User: What chemical problem does this site pose for a binder?

Reply: The target, an Archease domain-containing protein from Candidatus Lokiarchaeota, presents acidic side chains beside tyrosines, across helices, strands and loops. A binder must cover that mixed surface while compensating the polar groups it takes away from water. All structures and binding outcomes here are computed predictions, not measurements.

User: The starting design is a 67-residue minibinder that meets the site with two helices. We'll compare each round with the template, the best design so far.

Target: MEKNNLFSGYEFLNHPADVWVHAWGKTFEEAIENCVYSLMETMFEGSIIESKITRDIVIEEETKGSLLVAFLSEFLYIFDTDYLIFNHVKIDPIITNSAGKIELHAKCQGEVFDQLKHIPDIEVKAITYSYLEINEEKNRTEIKIVYDI

Starting binder: MSYAEKLYELIESFIESLLVLSKALQGLSEKGHKDAKQQLEYVKKLYKKAKEYRSLVKKEIKKEKKQ

Predicted structure:
Amino acid sequence: MEKNNLFSGYEFLNHPADVWVHAWGKTFEEAIENCVYSLMETMFEGSIIESKITRDIVIEEETKGSLLVAFLSEFLYIFDTDYLIFNHVKIDPIITNSAGKIELHAKCQGEVFDQLKHIPDIEVKAITYSYLEINEEKNRTEIKIVYDI
Amino acid sequence: MSYAEKLYELIESFIESLLVLSKALQGLSEKGHKDAKQQLEYVKKLYKKAKEYRSLVKKEIKKEKKQ
Repeated sequence: MEKNNLFSGYEFLNHPADVWVHAWGKTFEEAIENCVYSLMETMFEGSIIESKITRDIVIEEETKGSLLVAFLSEFLYIFDTDYLIFNHVKIDPIITNSAGKIELHAKCQGEVFDQLKHIPDIEVKAITYSYLEINEEKNRTEIKIVYDI
Repeated sequence: MSYAEKLYELIESFIESLLVLSKALQGLSEKGHKDAKQQLEYVKKLYKKAKEYRSLVKKEIKKEKKQ
């Protein structure tokens, strides 16, 4: 289980209609990992997710904003197609590839969703660019992002 | 029904069709059909973009209800 502290975590902000998240970490990669944990909590709060299978994810995009949105959107796609849900994500350092695009490689751990074990909570319909903020400092990155429900 | 509401429903139907298509392509890709793997990646991008666009249309519907 991820635990919030000064250097790493996430929290939910007040939004009249959708889910608004503030996530932080020592690096951009860590802040994104915390976005994933916030997404799993949004969708499956109260569920215990075990590390039974591993899935590798590779995302390639033009900007950090589009990379973040595309990566989080991949989790929605994977749930819709394979019913796979996650409790752990490790993102390798993000690189610029030979095509000049930024590339994210992640190893994700979880299990297949099981109605008898897991408790669905909020359906997330899309990851959005609404109120998107990515603020990077030397040893701290903060992300704010809205999940459309 | 407004045009924005009609568009929202059309996008929802399109998203469902893309999901069905992606599952079929994933099955073909697992059987070794190389063309299916490339098409799957394209369909996944469309699926994600369609969901983003649906969210924008939802905002347009909200504006119409406030007018």

Round one combines K44→Y, K51→R and R54→E in the binder's second helix. Is predicted binding stronger or weaker?

Reply: Much weaker. In the template, K44 and K51 form salt bridges with the target's E74 and D80, and R54 hydrogen-bonds to the backbone of its K125. The variant cannot be placed reliably. Losing positive charge near an acidic surface may matter, but no single change can be blamed.

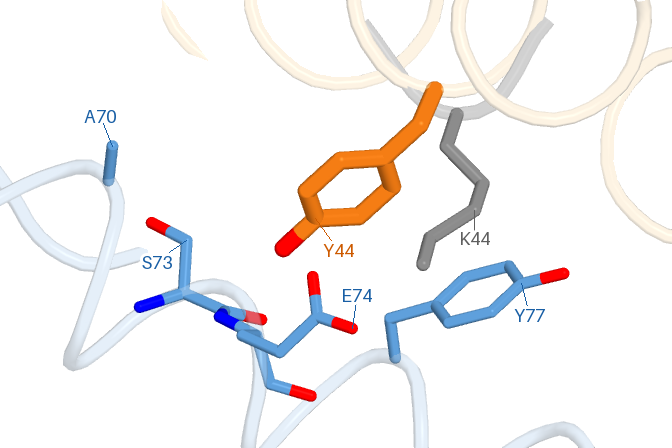
K44→Y near the target's E74 and Y77, with the variant laid onto the earlier pose, the old side chain gray, the new one orange and target residues blue. Each close-up shows one of several predicted models, with close polar atoms joined by dashes; some don't hold up in repeat predictions, and the text doesn't count them.

User: Are Y8→L, K23→Y and K45→R together beneficial, detrimental or neutral?

Reply: Strongly detrimental, by prediction. The binder's K23 rests against the target's T81, while Y8 and K45 only graze the target's K125 and E60. The variant has no dependable bound arrangement, and these modest contacts don't explain so large a loss.

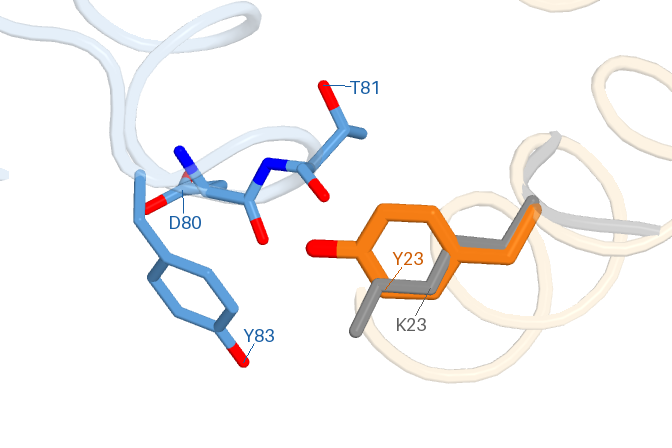
K23→Y near the target's D80, T81 and Y83, with the variant laid onto the earlier pose.

User: How would you classify the effect of S55→A on affinity?

Reply: Enhancing, in the model. Serine in the binder's second helix touches the target's D148 and hydrogen-bonds to it. Alanine gives up the bond but stays in contact. It favors helices and has no hydroxyl to strip of water, which may outweigh that loss. This variant becomes the template.

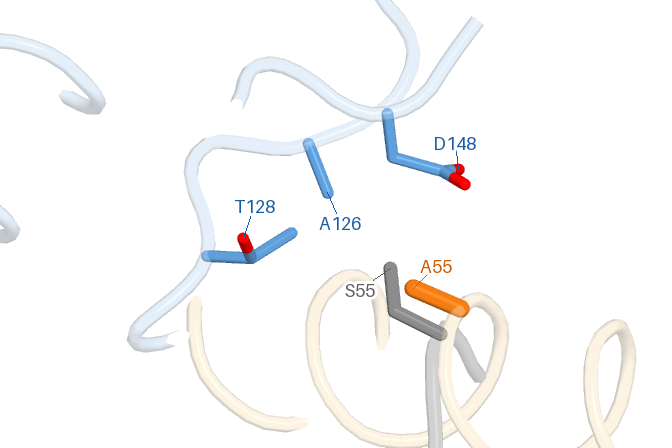
S55→A beside the target's A126, T128 and D148.

User: With K51→Y, is binding increased, decreased or unchanged?

Reply: Predicted binding is greatly decreased. The binder's lysine pairs with the target's D80, whereas tyrosine offers a rigid, uncharged ring. No convincing complex emerges, so bulk and lost charge are both possible causes.

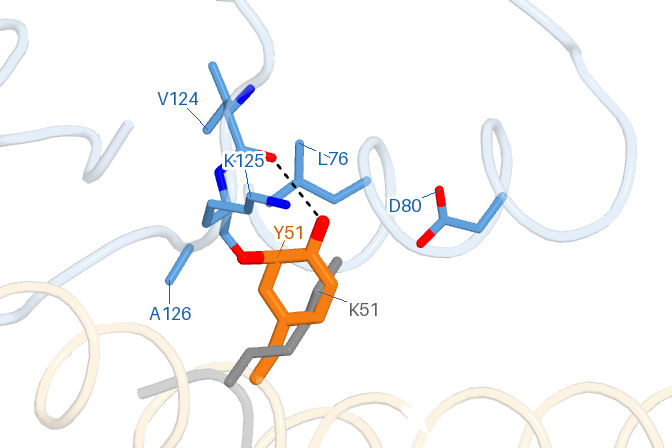
K51→Y near the target's L76, D80 and K125.

User: What's the likely effect of K44→I?

Reply: Likely no real change in binding. Isoleucine loses the salt bridge to the target's E74 but still lies against its Y77. Nonpolar contact with that ring seems sufficient here. The template keeps K44.

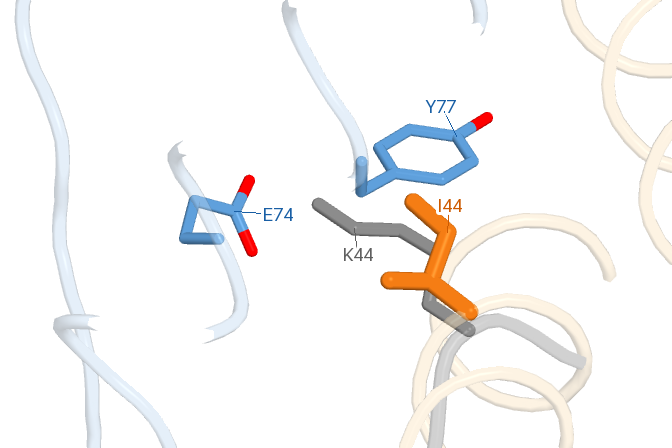
K44→I beside the target's E74 and Y77.

User: Does K59→N make binding stronger or weaker?

Reply: Neither; it is predicted to be about equal. Lysine hydrogen-bonds to S130 in a target loop, while the shorter asparagine merely brushes the target's D18. That bond appears to contribute little, and the template stays.

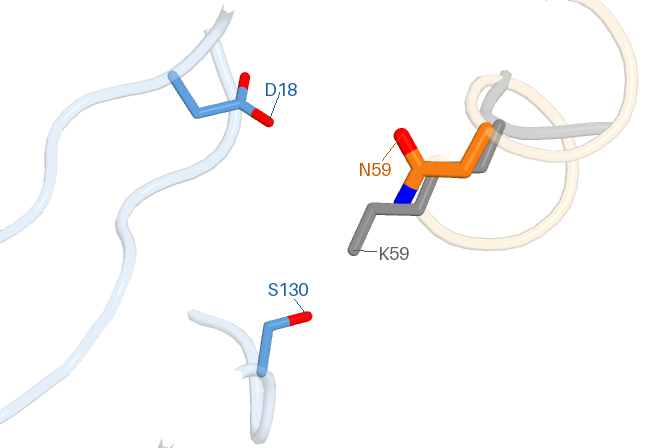
K59→N near the target's D18 and S130.

User: Which label fits A55→L?

Reply: Detrimental, with a large predicted loss. Leucine touches the target's T128 as well as D148, but the binder's K48 loses contact with the target's S73, and K59 loses its bond to S130. The larger side chain may wedge the helix away from its seat. Alanine stays.

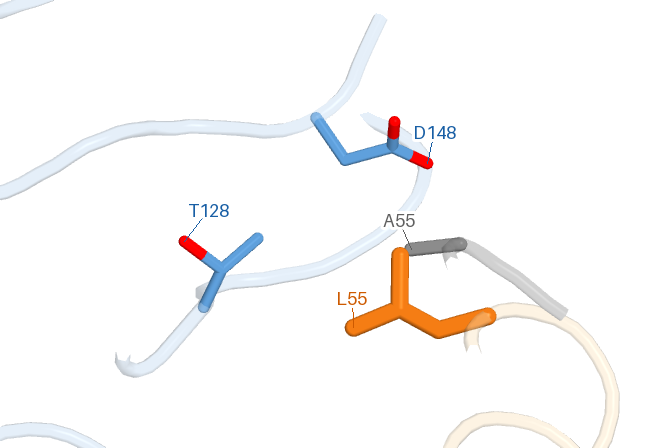
A55→L beside the target's T128 and D148.

User: Is K51→R alone enhancing, neutral or detrimental for affinity?

Reply: The prediction is strongly detrimental. Arginine keeps the salt bridge to the target's D80, touches its L76, and hydrogen-bonds to its backbone at V124 and K125. However, the binder's R54 now sits near the like charge of the target's K125. Repulsion or a poor fit for the broader side chain may outweigh the added contacts. Keeping the charge is not enough, and lysine remains.

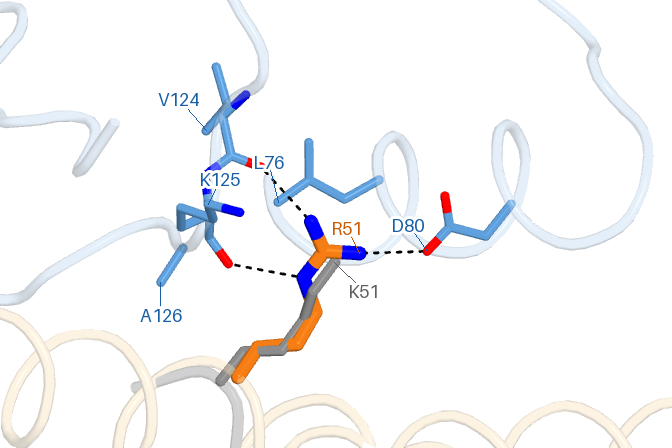
K51→R among the target's L76, D80, V124 and K125.

User: How does Q26→Y affect binding to the target?

Reply: Computed binding is decreased. Glutamine in the binder's first helix lightly touches the target's Y77 and D82, and tyrosine finds no lasting partner. Such faint contacts don't clearly account for the loss. The template keeps Q26.

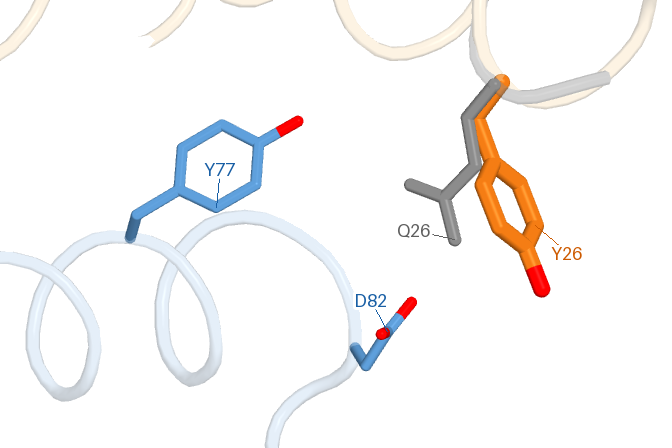
Q26→Y near the target's Y77 and D82.

User: What should we expect from E52→I?

Reply: Likely a gain in binding. Both side chains lie against the target's Y129 from the binder's second helix. Isoleucine offers that ring a nonpolar surface, probably avoiding the cost of partly burying a charge on an already acidic site. I52 joins A55 in the template.

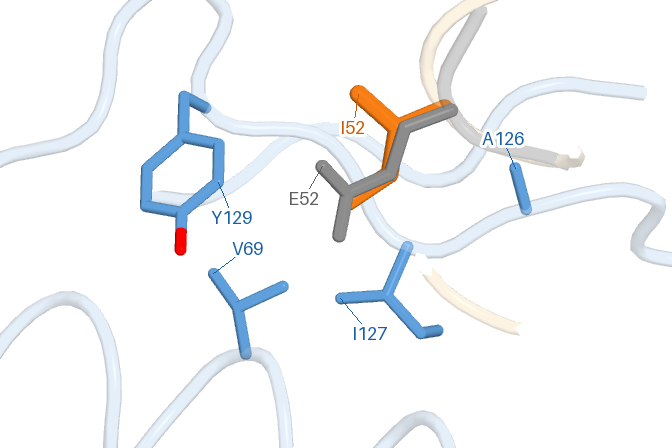
E52→I beside the target's V69, A126, I127 and Y129.

User: Pick a word for binding with K37→A: stronger or weaker?

Reply: Neither, as modelled. This position in the binder's second helix makes no persistent target contact with either residue, so there is little to gain or lose. The template is unchanged.

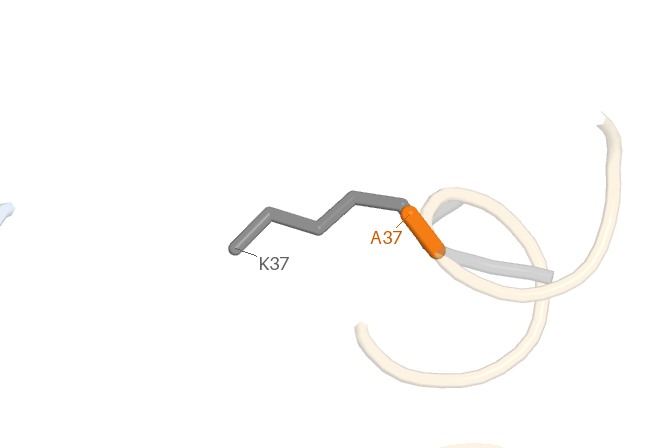
K37→A, with no target residue close enough to be drawn.

User: Choose one label for A4→S, L19→V and K63→R together.

Reply: Beneficial, according to the prediction. Binder positions 4 and 63 have no stable target contact before or after. In the first helix, L19 leans on the target's D80, while the smaller valine only skims D80 and T81. Elsewhere, the binder's Y47 gains hydrogen bonds to the target backbone at L76 and Y77, and K51 gains contact with the target's A126. The helices may settle more snugly, though no one change can take credit. All three enter the template.

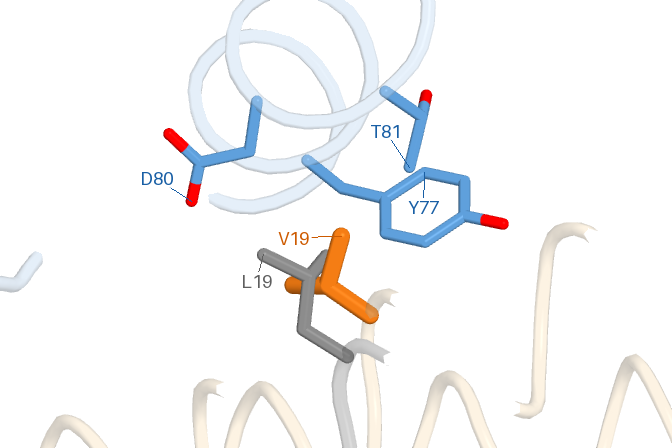
L19→V near the target's Y77, D80 and T81.

User: What do K48→I, K51→A and K59→Q together do to affinity?

Reply: They are predicted to be detrimental. Binder position 48 keeps contact with the target's S73 but loses its E74 salt bridge and A70 backbone bond. Position 51 still touches the target's A126 but gives up D80 and K125, and position 59 releases S130.

The binder's K45 also loses a salt bridge to the target's E61, and Y47 loses its backbone bonds. New contacts from the binder's Y8, K23 and K44 apparently don't compensate. This round cannot divide the blame, and the template stands.

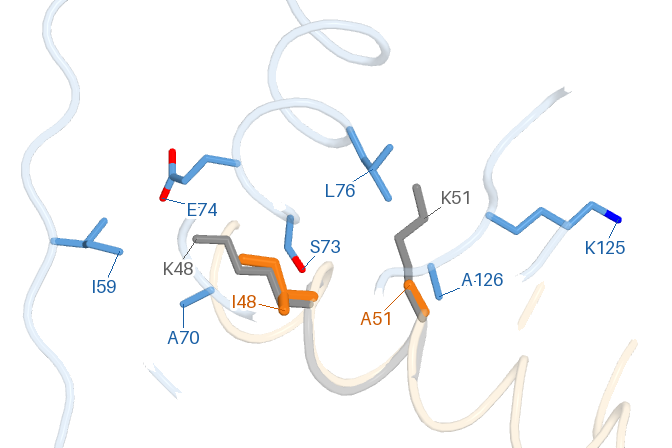
K48→I and K51→A near the target's A70, S73, E74, K125 and A126.

User: With K48→Y, I52→G and K58→M, does binding increase, decrease or hold?

Reply: It decreases sharply in the prediction. These changes remove the binder's K48 salt bridge to the target's E74, I52's cover over Y129, and K58's salt bridges to D18 and D148 and backbone bond to I149. Glycine can also weaken a helix. The variant has no trustworthy placement, so the effects cannot be separated, and none is kept.

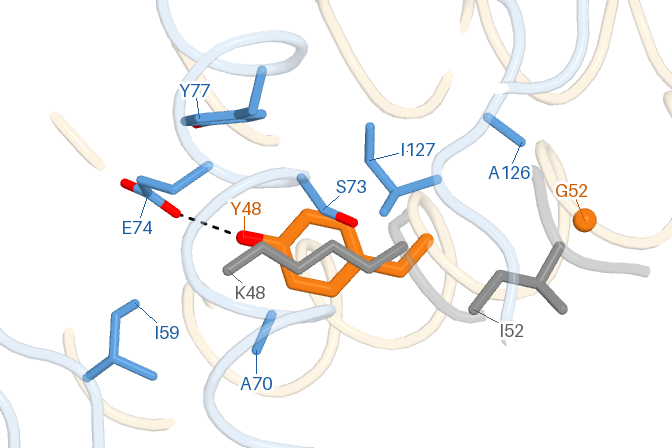
K48→Y and I52→G near the target's S73, E74, A126 and I127.

User: What's the likely effect of K59→Q alone?

Reply: Binding likely stays about the same. Like asparagine, glutamine drops the bond to the target's S130 and just reaches its D18. The binder's R54 meanwhile gains contact with the target's K125. This suggests Q59 was not the main cause of the earlier combined loss. The template retains K59.

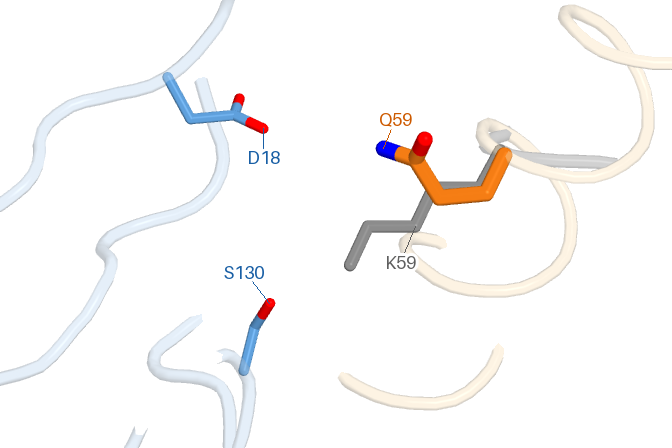
K59→Q near the target's D18 and S130.

User: Is binding stronger or weaker with I52→E?

Reply: Much weaker, as computed. Isoleucine's firm contact with the target's Y129 gives way to glancing contacts with V69, A126, I127 and Y129. The binder's R54 gains contact with the target's K125, but K45 loses its bridge to E61 and Y47 its bond to the Y77 backbone. Both directions of this swap suggest that these largely nonpolar surroundings suit isoleucine better than a carboxylate. I52 stays.

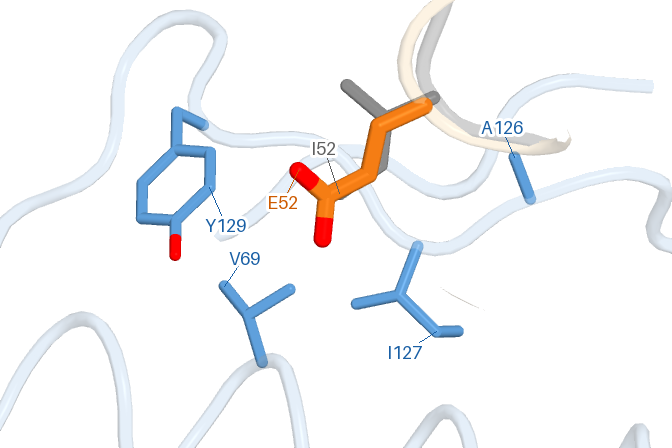
I52→E among the target's V69, A126, I127 and Y129.

User: Is K48→I by itself beneficial, detrimental or neutral?

Reply: Detrimental, in the model. Isoleucine touches the target's A70 and S73 but cannot replace lysine's salt bridge to E74 or hydrogen bond to the A70 backbone. The binder's Y47 also loses its bond to the target's L76 backbone, although Y8 gains one to K125. The same swap was tolerated at binder position 44, so K48 appears to be the more important partner for E74. It is retained.

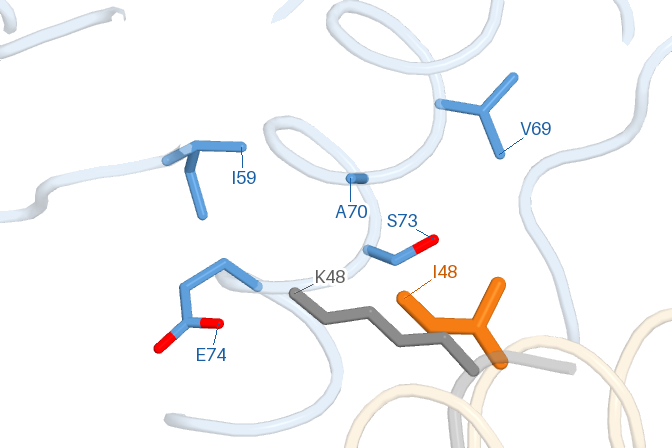
K48→I beside the target's A70, S73 and E74.

User: Classify the effect of K62→R on affinity.

Reply: Neutral, by prediction. Near the end of the binder's second helix, lysine grazes the target's A17, and arginine grazes A17 and D18. Neither forms a salt bridge, which fits the lack of effect. The template stays as it is.

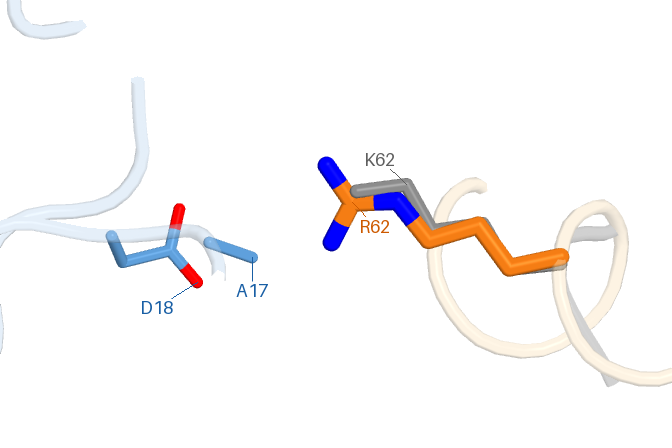
K62→R near the target's A17 and D18.

User: Which design comes out best overall?

Reply: The template from round twelve, carrying A4→S, L19→V, E52→I, S55→A and K63→R. Its modelled interface is confident, and it is predicted to bind far better than the start.

Final binder: MSYSEKLYELIESFIESLVVLSKALQGLSEKGHKDAKQQLEYVKKLYKKAKIYRALVKKEIKREKKQ

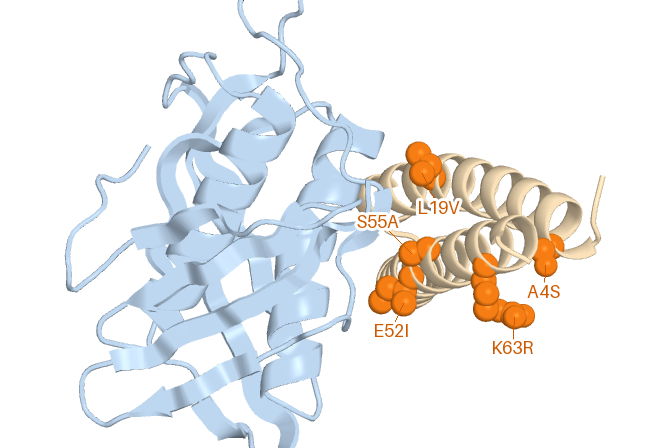
The whole final complex, with the target pale blue, the binder pale orange and side chains that differ from the start as orange spheres.

User: So what does this target want from a binder?

Reply: The predictions favor a helix that pairs lysines with the target's acids and offers well-sized nonpolar groups between them. On the binder, they favor lysine at 48 facing the target's E74, lysine at 51 facing D80, isoleucine at 52 against Y129, and a small alanine at 55 against D148.

Other modelled contacts are never changed in isolation, so their importance is less certain. The binder's Y47 and S22 engage the target's Y77, K23 meets T81, K45 pairs with E61, R54 bonds to the K125 backbone, and K58 bridges D18 and D148. Binder positions 37, 44, 59 and 62 tolerate the single changes tried.

The predictions argue against isoleucine at binder position 48, bulkier residues such as arginine or tyrosine at 51, glutamate at 52, leucine at 55 and tyrosine at 26. At this site, they favor a side chain that fits its surroundings over one that simply makes more contacts.